# Nanobody edits against a RelE/ParE family toxin from Aequorivita

The target is a type II toxin-antitoxin system RelE/ParE family toxin from Aequorivita; the sequence may be one domain of it.

Target sequence: MDFNLEFSREADIEFNTIDCFFCAIGVGARFHKDFHLQMMRIQSNPFQFQVRYGDIRIVHLKDFKYSIHYNVVNETITVLRILNQHQSY

Starting nanobody, numbered sequentially from its first residue: QVQLQESGGGLVQAGSSLRLACAATGSISSIYVMGWYRQAPGKQRGMVAIILSSGDTDYADSVKGRFTISRDNAKNTVYLQMNSLKPEDTATYYCHAQKGPGIAAFSNENQYWGQGTQVTVSS

Co-folded model of the target and the binder:
């Protein structure tokens, strides 16, 4: 891969919280699939999603109402936040 | 450590079929995803097809309906059946495996790549 991929402390915490919730209600595997597929799209070509805010790009999960917020700096992709789509950003 | 061995590439005419295989060996018990990526000269490597440990699959739009990924659980081998090949499918095809699940899966130490196999489709 040409790009390094990192998660901010905030995104790490958010993922674990969301994962814990979805696993507890029985849809953890579906959430993991959706999240993983969007992450693979980001990793494959991080520029395919336009800048939305500052230097931040946003990818929506397909089956869950969450979005991945990331930027690209010096060939490093940083996932900054994983937020419910009803949240302000 | 995971080792990936690709096979099945070659030179074929447009409209032909090929079947790629990727065998995984080593510390394979925690592999969460296997898949195929391709890279043509001057292009970035792009996802072609993936299969999760659950059996769920996904495909790039450009290959949907033509390519099928499958897994032989007993051999820890994934296959890519490529039908109706087009010159645009010409690329080096790489097998990929990722331990997971979770965000730790995206750390470099949990991702593994094969050496690649060339697929060339002539008109």
């Amino acid at each position: 891969m040409d790009f390094n991929l990192e998660f901010s402390r905030e995104a790490d915490i958010e993922f674990n919280t969301i994962d814990c919730f979805f696993c507890a209600i029985g849809v953890g595997a579906r959430f993991h699939k959706d999240f993983h597929l969007q992450m693979m799209r980001i990793q494959s070509n991080p520029f395919q999603f336009q800048v939305r805010y500052g230097d931040i790009r946003i990818v929506h999960l397909k089956d869950f109402k969450y979005s991945i917020h990331y930027n690209v700096v010096n060939e490093t992709i940083t996932v900054l936040r994983i937020l419910n789509q009803h949240q302000s950003y | 450590q995971v080792q990936l061995q690709e096979s099945g590439g070659g030179l074929v005419q447009a409209g032909s079929s090929l079947r790629l295989a990727c065998a995984a060996t080593g510390s394979i018990s925690s592999i969460y995803v296997m898949g195929w990526y391709r890279q043509a000269p001057g292009k970035q490597r792009g996802m072609v097809a993936i299969i999760l440990s659950s059996g769920d699959t996904d495909y790039a739009d450009s290959v949907k309906g033509r390519f099928t990924i499958s897994r032989d659980n007993a051999k820890n081998t994934v296959y890519l059946q490529m039908n109706s090949l087009k010159p645009e499918d010409t690329a080096t095809y790489y097998c990929h495996a990722q331990k997971g699940p979770g965000i730790a899966a995206f750390s470099n130490e949990n991702q593994y790549w094969g050496q690649g196999t060339q697929v060339t489709v002539s008109s």

All structures and outcomes here are computed, not measured: the effect of each sequence change is inferred from how a structure prediction model rates the interface.

## I to F at position 103

The starting nanobody is the current lead, and this edit changes I103 in CDR3 to phenylalanine. It is predicted to be neutral, so the lead stays as it is. I103 sits in a greasy part of the target, against F7, F15 and F35, with D12 alongside. In the mutant, F103 keeps the three phenylalanines, leaves D12, and reaches M39 and V79 in a different predicted pose. One nonpolar side chain replaces another, which probably explains why so little is gained or lost.

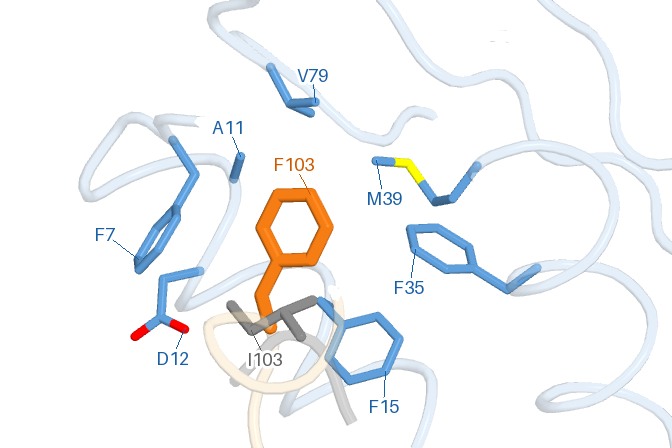
The I103F edit, with the old side chain in gray, the new one in orange and target residues F7, A11, D12, F15, F35, M39 and V79 in blue. Throughout, dashed lines are the polar contacts of just the one model drawn; some don't hold up in repeat predictions, and the text doesn't count them.

## Q to T at position 111

Predicted affinity is essentially unchanged when Q111, near the end of CDR3, becomes threonine. The lead is kept. Q111 has only a light contact with the target's Q43, and the shorter T111 has no lasting contact at all. The modelled pose shifts a little, and D56 in CDR2 no longer rests against K33 of the target. Since Q111 contributes little here, there is probably little to lose by shortening it.

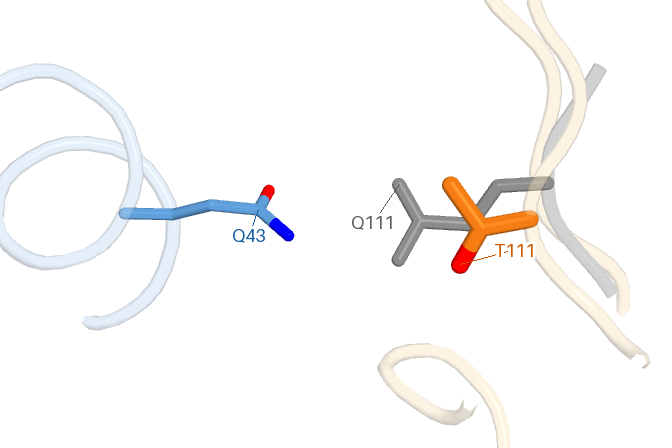
The Q111T edit beside target residue Q43.

## N to T at position 108

This CDR3 edit is predicted to be neutral, and the current lead does not change. N108 grazes N4 of the target. T108 instead forms a hydrogen bond to Q43, but in a different predicted pose. Both side chains are small and polar, and the new bond may simply be offset by other changes as the nanobody moves. The contacts do not settle the point.

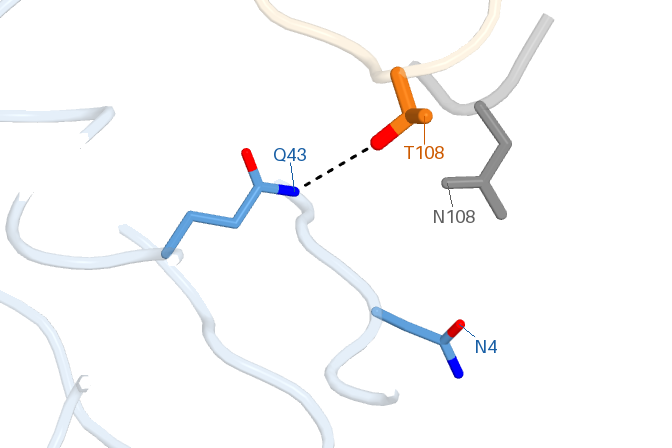
The N108T edit, shown with target residues N4 and Q43.

## F to E at position 106

The F106E mutant is predicted to bind worse than the current lead, so the edit is dropped. F106, in CDR3, lies against L5, H36 and M39, a largely nonpolar patch formed by a strand and a helix of the target. With glutamate there, the model no longer settles on a reliable placement, so new contacts cannot be read. The likely reason is that a negative charge is a poor substitute for an aromatic ring among nonpolar neighbors.

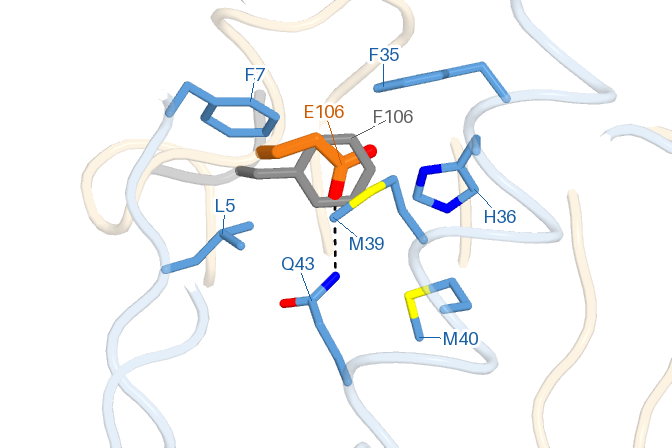
The F106E edit among target residues L5, F7, F35, H36, M39, M40 and Q43.

## I to L at position 103

Position 103 now takes leucine, and the edit is predicted to be neutral. The lead carries on unchanged. L103 touches the same four target residues as I103 did: F7, D12, F15 and F35. Isoleucine and leucine are equal in size and both nonpolar, so an even result is what one would expect from chemistry alone.

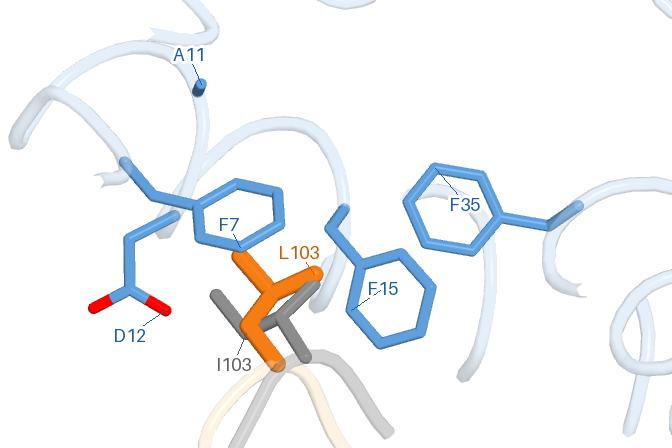
The I103L edit with target residues F7, A11, D12, F15 and F35.

## I to T at position 50, D to Q at position 58, F to T at position 106

Predicted affinity is far lower for this triple mutant, and the current lead remains in place. In the lead, I50 and D58, both in CDR2, rest against L37 of the target, and D58 also forms a salt bridge with R41. F106 covers L5, H36 and M39. The edits remove a nonpolar side chain, a negative charge and an aromatic ring, and the predicted placement becomes unreliable. Losing all three kinds of contact plausibly adds up, but the mutant cannot show which loss matters most.

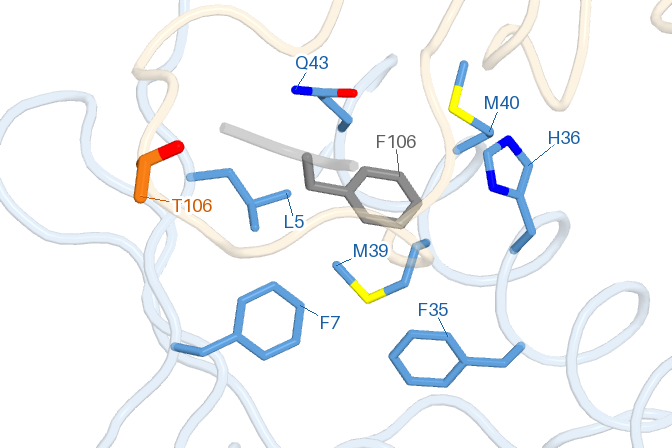
The F106T edit, laid onto the earlier design's pose, near target residues L5, F7, F35, H36, M39, M40 and Q43.

## F to I at position 106

With isoleucine at position 106, the mutant is predicted to bind worse, and the lead is retained. Isoleucine is nonpolar, as phenylalanine is, yet the model again finds no dependable placement against L5, H36 and M39. This suggests that greasiness alone is not enough at this position, and that the size or flatness of the aromatic ring also counts.

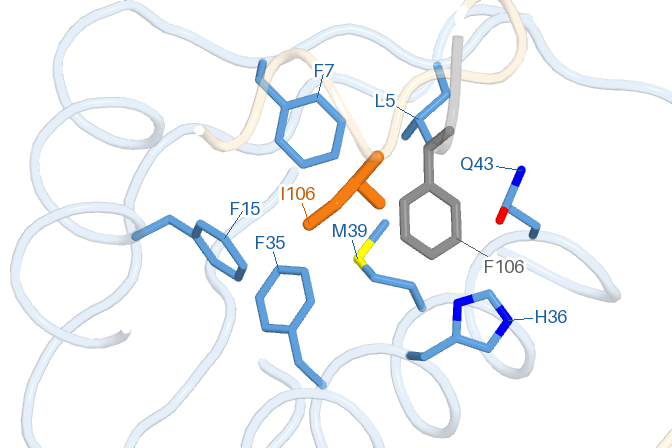
The F106I edit near target residues L5, F7, F15, F35, H36, M39 and Q43.

## P to I at position 101

This CDR3 edit is predicted to be beneficial, and the P101I mutant becomes the current lead. P101 only grazes H32, on a helix of the target. I101 also makes light contact with H36, on the same helix. The larger nonpolar side chain may cover slightly more of the surface, but the change in contacts is small and does not fully account for the gain.

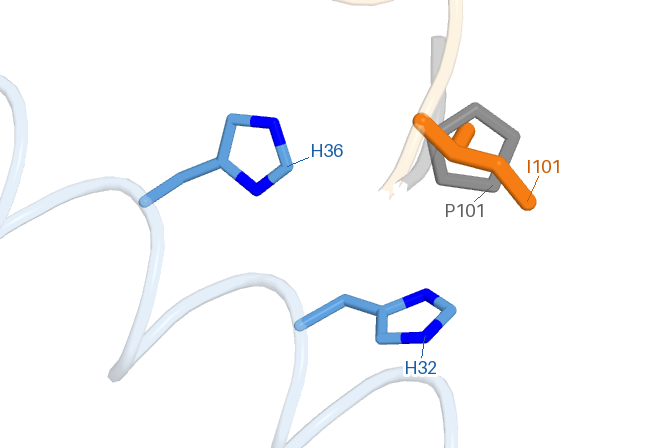
The P101I edit beside target residues H32 and H36.

## G to E at position 102

Predicted affinity is lower with glutamate at position 102, so the lead keeps its glycine. G102 sits in CDR3 between I101 and I103, lightly touching F15 and H36 of the target. E102 keeps only the touch on F15. Nearby, I103 loses F35, and F106 loses its contact with M40. A bulky, charged side chain probably disturbs the nonpolar contacts on either side of it.

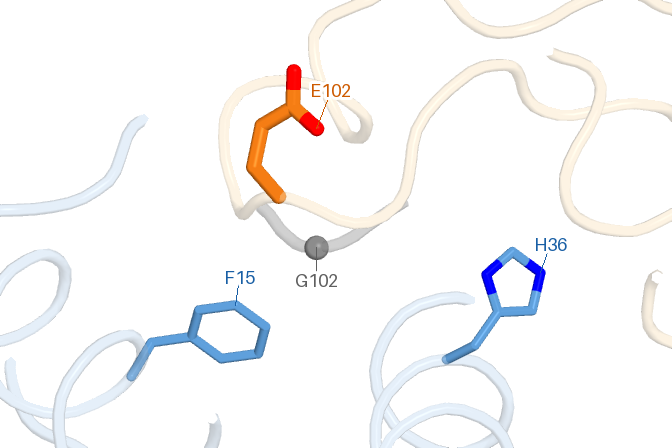
The G102E edit with target residues F15 and H36.

## L to T at position 52

The L52T mutant is predicted to bind worse, and the edit is not kept. L52, in CDR2, lies against K33 on a target helix. The shorter, more polar T52 has no lasting contact, and Y32 in CDR1 also comes away from H36. Leucine probably helps by covering the nonpolar length of the lysine side chain, which threonine is too short to do.

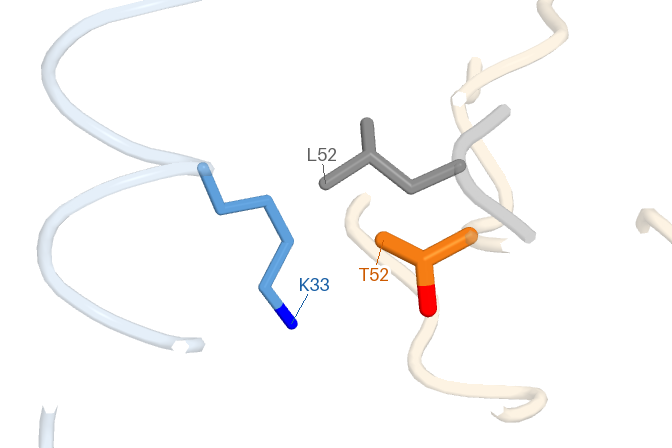
The L52T edit beside target residue K33.

## V to S at position 33

Serine at position 33 is predicted to be beneficial, and the mutant becomes the current lead, now carrying I101 and S33. V33, in CDR1, has only light contact with H36 and M40 of the target. S33 sits firmly against H36 and forms a hydrogen bond to it. Elsewhere, Y37 gains contact with S44, and Q98 with M40. Histidine is polar, so a small hydroxyl side chain probably suits it better than valine, which cannot form such a bond.

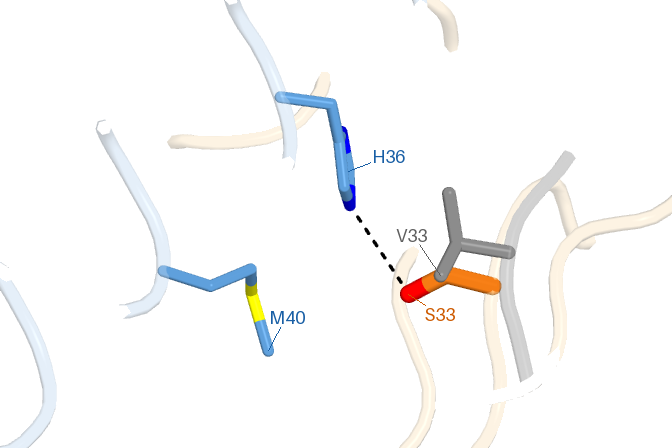
The V33S edit with target residues H36 and M40.

## L to T at position 52, I to P at position 101, I to L at position 103

Together these edits are predicted to be strongly deleterious, and the lead is unchanged. T52 loses L52's contact with K33. P101 has a lighter hold on H32 than I101, which rests squarely against it. L103 keeps all of I103's contacts, with F7, D12, F15 and F35, while Q98 loses M40. The drop probably reflects lost nonpolar contact at positions 52 and 101, though the mutant does not divide the blame between them.

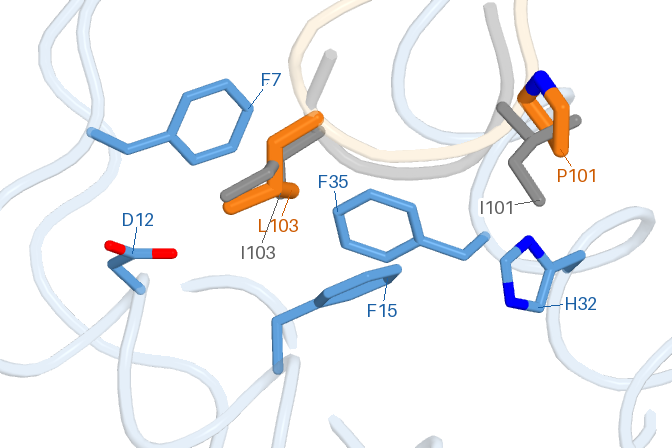
The I101P and I103L edits among target residues F7, D12, F15, H32 and F35.

## D to T at position 58, F to Y at position 106, Q to F at position 111

This mutant is predicted to bind far worse, so the current lead stands. Before the edits, D58 contacts L37 and forms a salt bridge with R41, F106 covers L5, H36, M39 and M40, and Q111 hydrogen-bonds to Q43. Afterwards the placement is too uncertain to interpret. Losing the negative charge opposite R41 is a likely contributor. Tyrosine keeps an aromatic ring at position 106, but its own effect is hidden among the three edits.

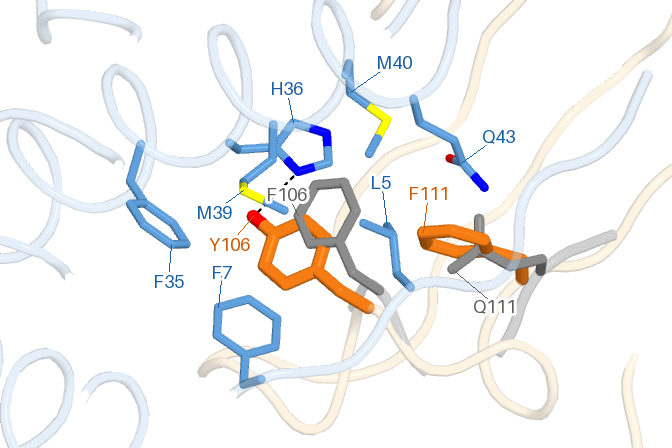
The F106Y and Q111F edits near target residues L5, F7, F35, H36, M39, M40 and Q43.

## I to T at position 28, I to P at position 103, N to P at position 108

Predicted affinity is higher for this triple mutant, which becomes the current lead. The contacts do not explain why. Position 28, in CDR1, has no lasting contact before or after. P103 keeps F7 and F15 but gives up D12 and F35, while P108 loses N108's faint touch on N4. Y37 also loses S44, and Q98 loses M40. Proline restricts the backbone, so a stiffer CDR3 is one possible reason, but no single edit can be credited.

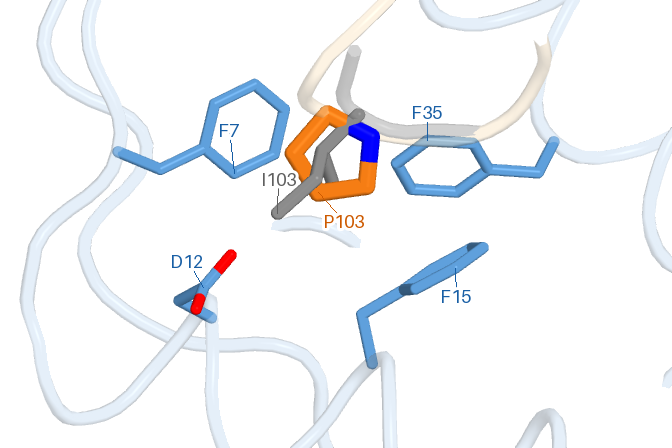
The I103P edit with target residues F7, D12, F15 and F35.

## D to V at position 56, H to T at position 96, F to I at position 106

The combination is predicted to be strongly deleterious, and the lead is left alone. D56, in CDR2, lies against K33 and forms a salt bridge with it. H96, at the start of CDR3, lightly touches M40 and Q43, and F106 covers L5, H36, M39, M40 and Q43. In the mutant, none of the three has a trustworthy placement. Valine cannot pair with a lysine's charge, which probably hurts, but the separate contributions remain unknown.

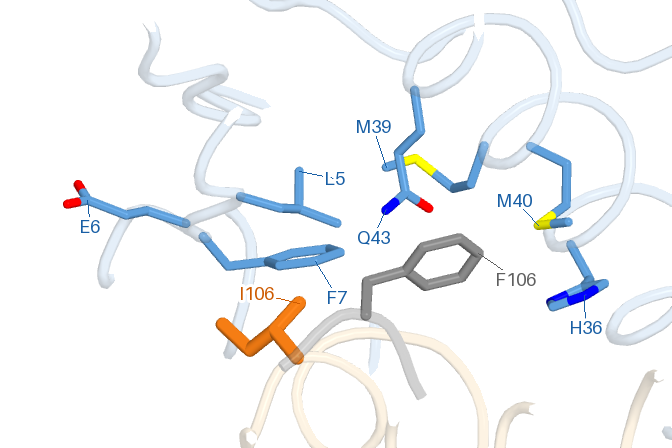
The F106I edit near target residues L5, E6, F7, H36, M39, M40 and Q43.

## S to T at position 33, L to T at position 52, K to R at position 99

This mutant is predicted to bind worse than the current lead, which is retained. T33 keeps both the hydrogen bond to H36 and the close contact with it. T52 gives up K33 for a faint touch on L37. Position 99, in CDR3, has no lasting contact with either lysine or arginine. The visible loss is at position 52, where a short polar side chain again replaces leucine, so that is the likeliest source, though not an isolated one.

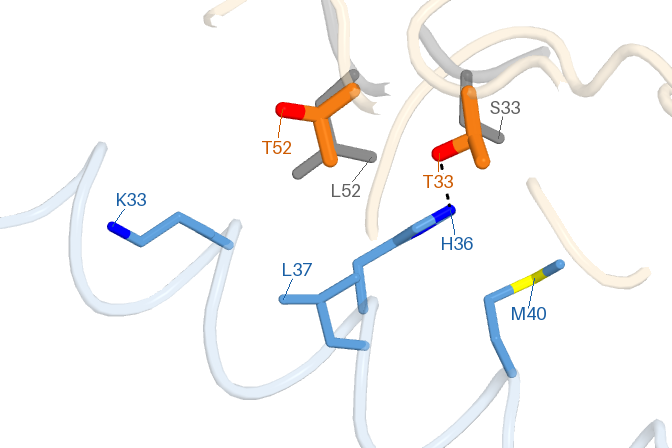
The S33T and L52T edits with target residues K33, H36, L37 and M40.

## G to D at position 102

Aspartate at position 102 is predicted to bind far worse, and the lead keeps G102. The glycine lightly touches F15 and F35; D102 touches only F15. Some contacts appear, including P103 with D12 and F106 with F7. Others vanish: the hydrogen bonds from Q98 to H36 and from Q111 to Q43, and F106's contact with Q43. A charged side chain beside aromatic residues is probably unwelcome here, and the lost hydrogen bonds fit that picture.

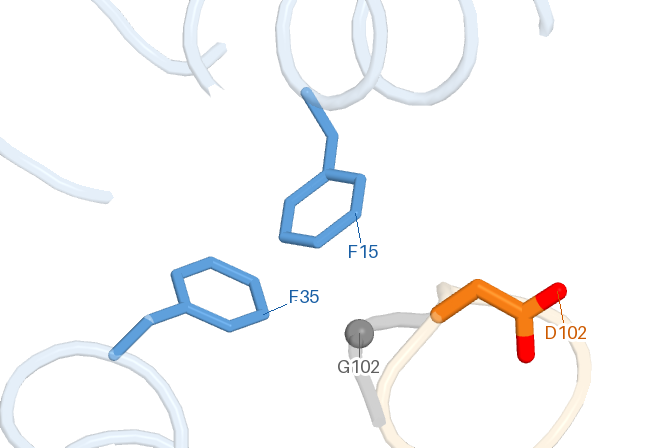
The G102D edit beside target residues F15 and F35.

## D to N at position 58, I to T at position 101, P to T at position 103

Predicted affinity is lower for this mutant, and the lead is not replaced. N58 has no charge, so D58's salt bridge with R41 becomes a light touch on R41 and L37. T101 hydrogen-bonds to H32 but leaves F15. T103 contacts F7, F15 and F35 and hydrogen-bonds to D12. Q98 swaps H36 for M40, while M47's backbone hydrogen bond to S44 and Q111's bond to Q43 disappear. The new polar contacts evidently do not compensate in the model, perhaps because the salt bridge is gone.

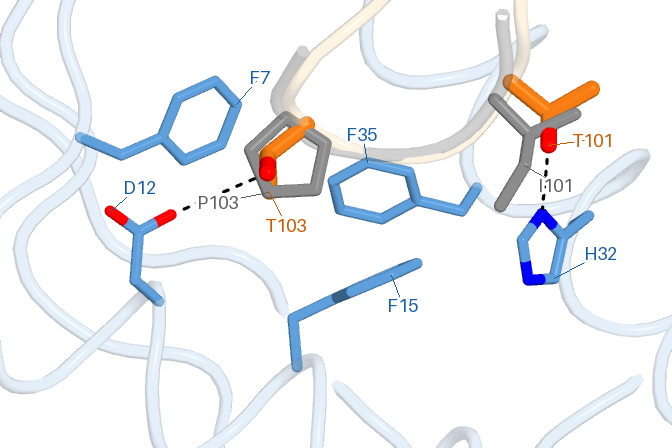
The I101T and P103T edits with target residues F7, D12, F15, H32 and F35.

## The final design

The best design overall is the mutant that adds I28T, I103P and N108P to the earlier P101I and V33S edits. Its predicted affinity is far higher than that of the starting nanobody, and its predicted interface is confident.

Final nanobody: QVQLQESGGGLVQAGSSLRLACAATGSTSSIYSMGWYRQAPGKQRGMVAIILSSGDTDYADSVKGRFTISRDNAKNTVYLQMNSLKPEDTATYYCHAQKGIGPAAFSPENQYWGQGTQVTVSS

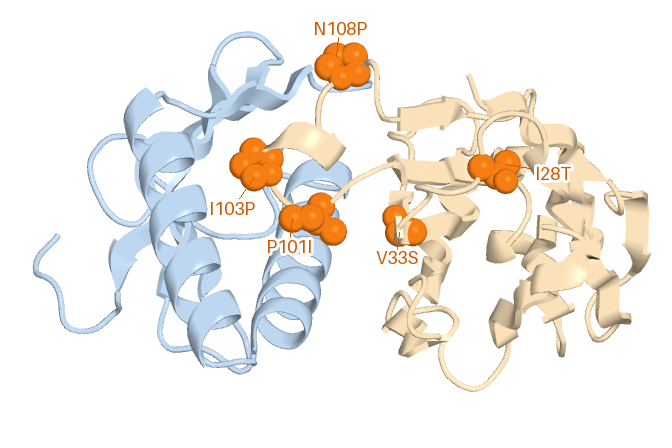
The whole final complex, with the target in pale blue, the nanobody in pale orange and the side chains that differ from the start as orange spheres.

## What this target wants from a binder

The predictions favor a nonpolar CDR3 flanked by well-placed polar and charged side chains. Position 106 is the clearest anchor. Phenylalanine covers L5, H36 and M39, and both glutamate and isoleucine are predicted to be worse there on their own. Threonine and tyrosine appear only in losing combinations, so tyrosine in particular remains an open question.

Position 102 favors glycine; both acidic replacements are predicted to hurt. Position 101 favors isoleucine over proline, while threonine there is tested only alongside other edits. Position 103 is tolerant: isoleucine, leucine and phenylalanine rank about evenly against F7 and F15, and proline belongs to the best design without having been tested alone.

On the target's helix, H36 favors a small hydroxyl side chain at position 33. Serine is predicted to be better than valine, and threonine keeps the same contacts, though its own effect is not isolated. Position 52 favors leucine against K33, since threonine is predicted to be worse alone and recurs in two losing combinations.

Negative charge appears to suit positions 56 and 58, which face K33 and R41. Every mutant that removes either charge is predicted to be worse, but always with other edits present, so this lesson is likely rather than settled. The main things to avoid are charge at positions 102 and 106, a short polar side chain at position 52, and giving up the salt bridges to gain polar contacts elsewhere.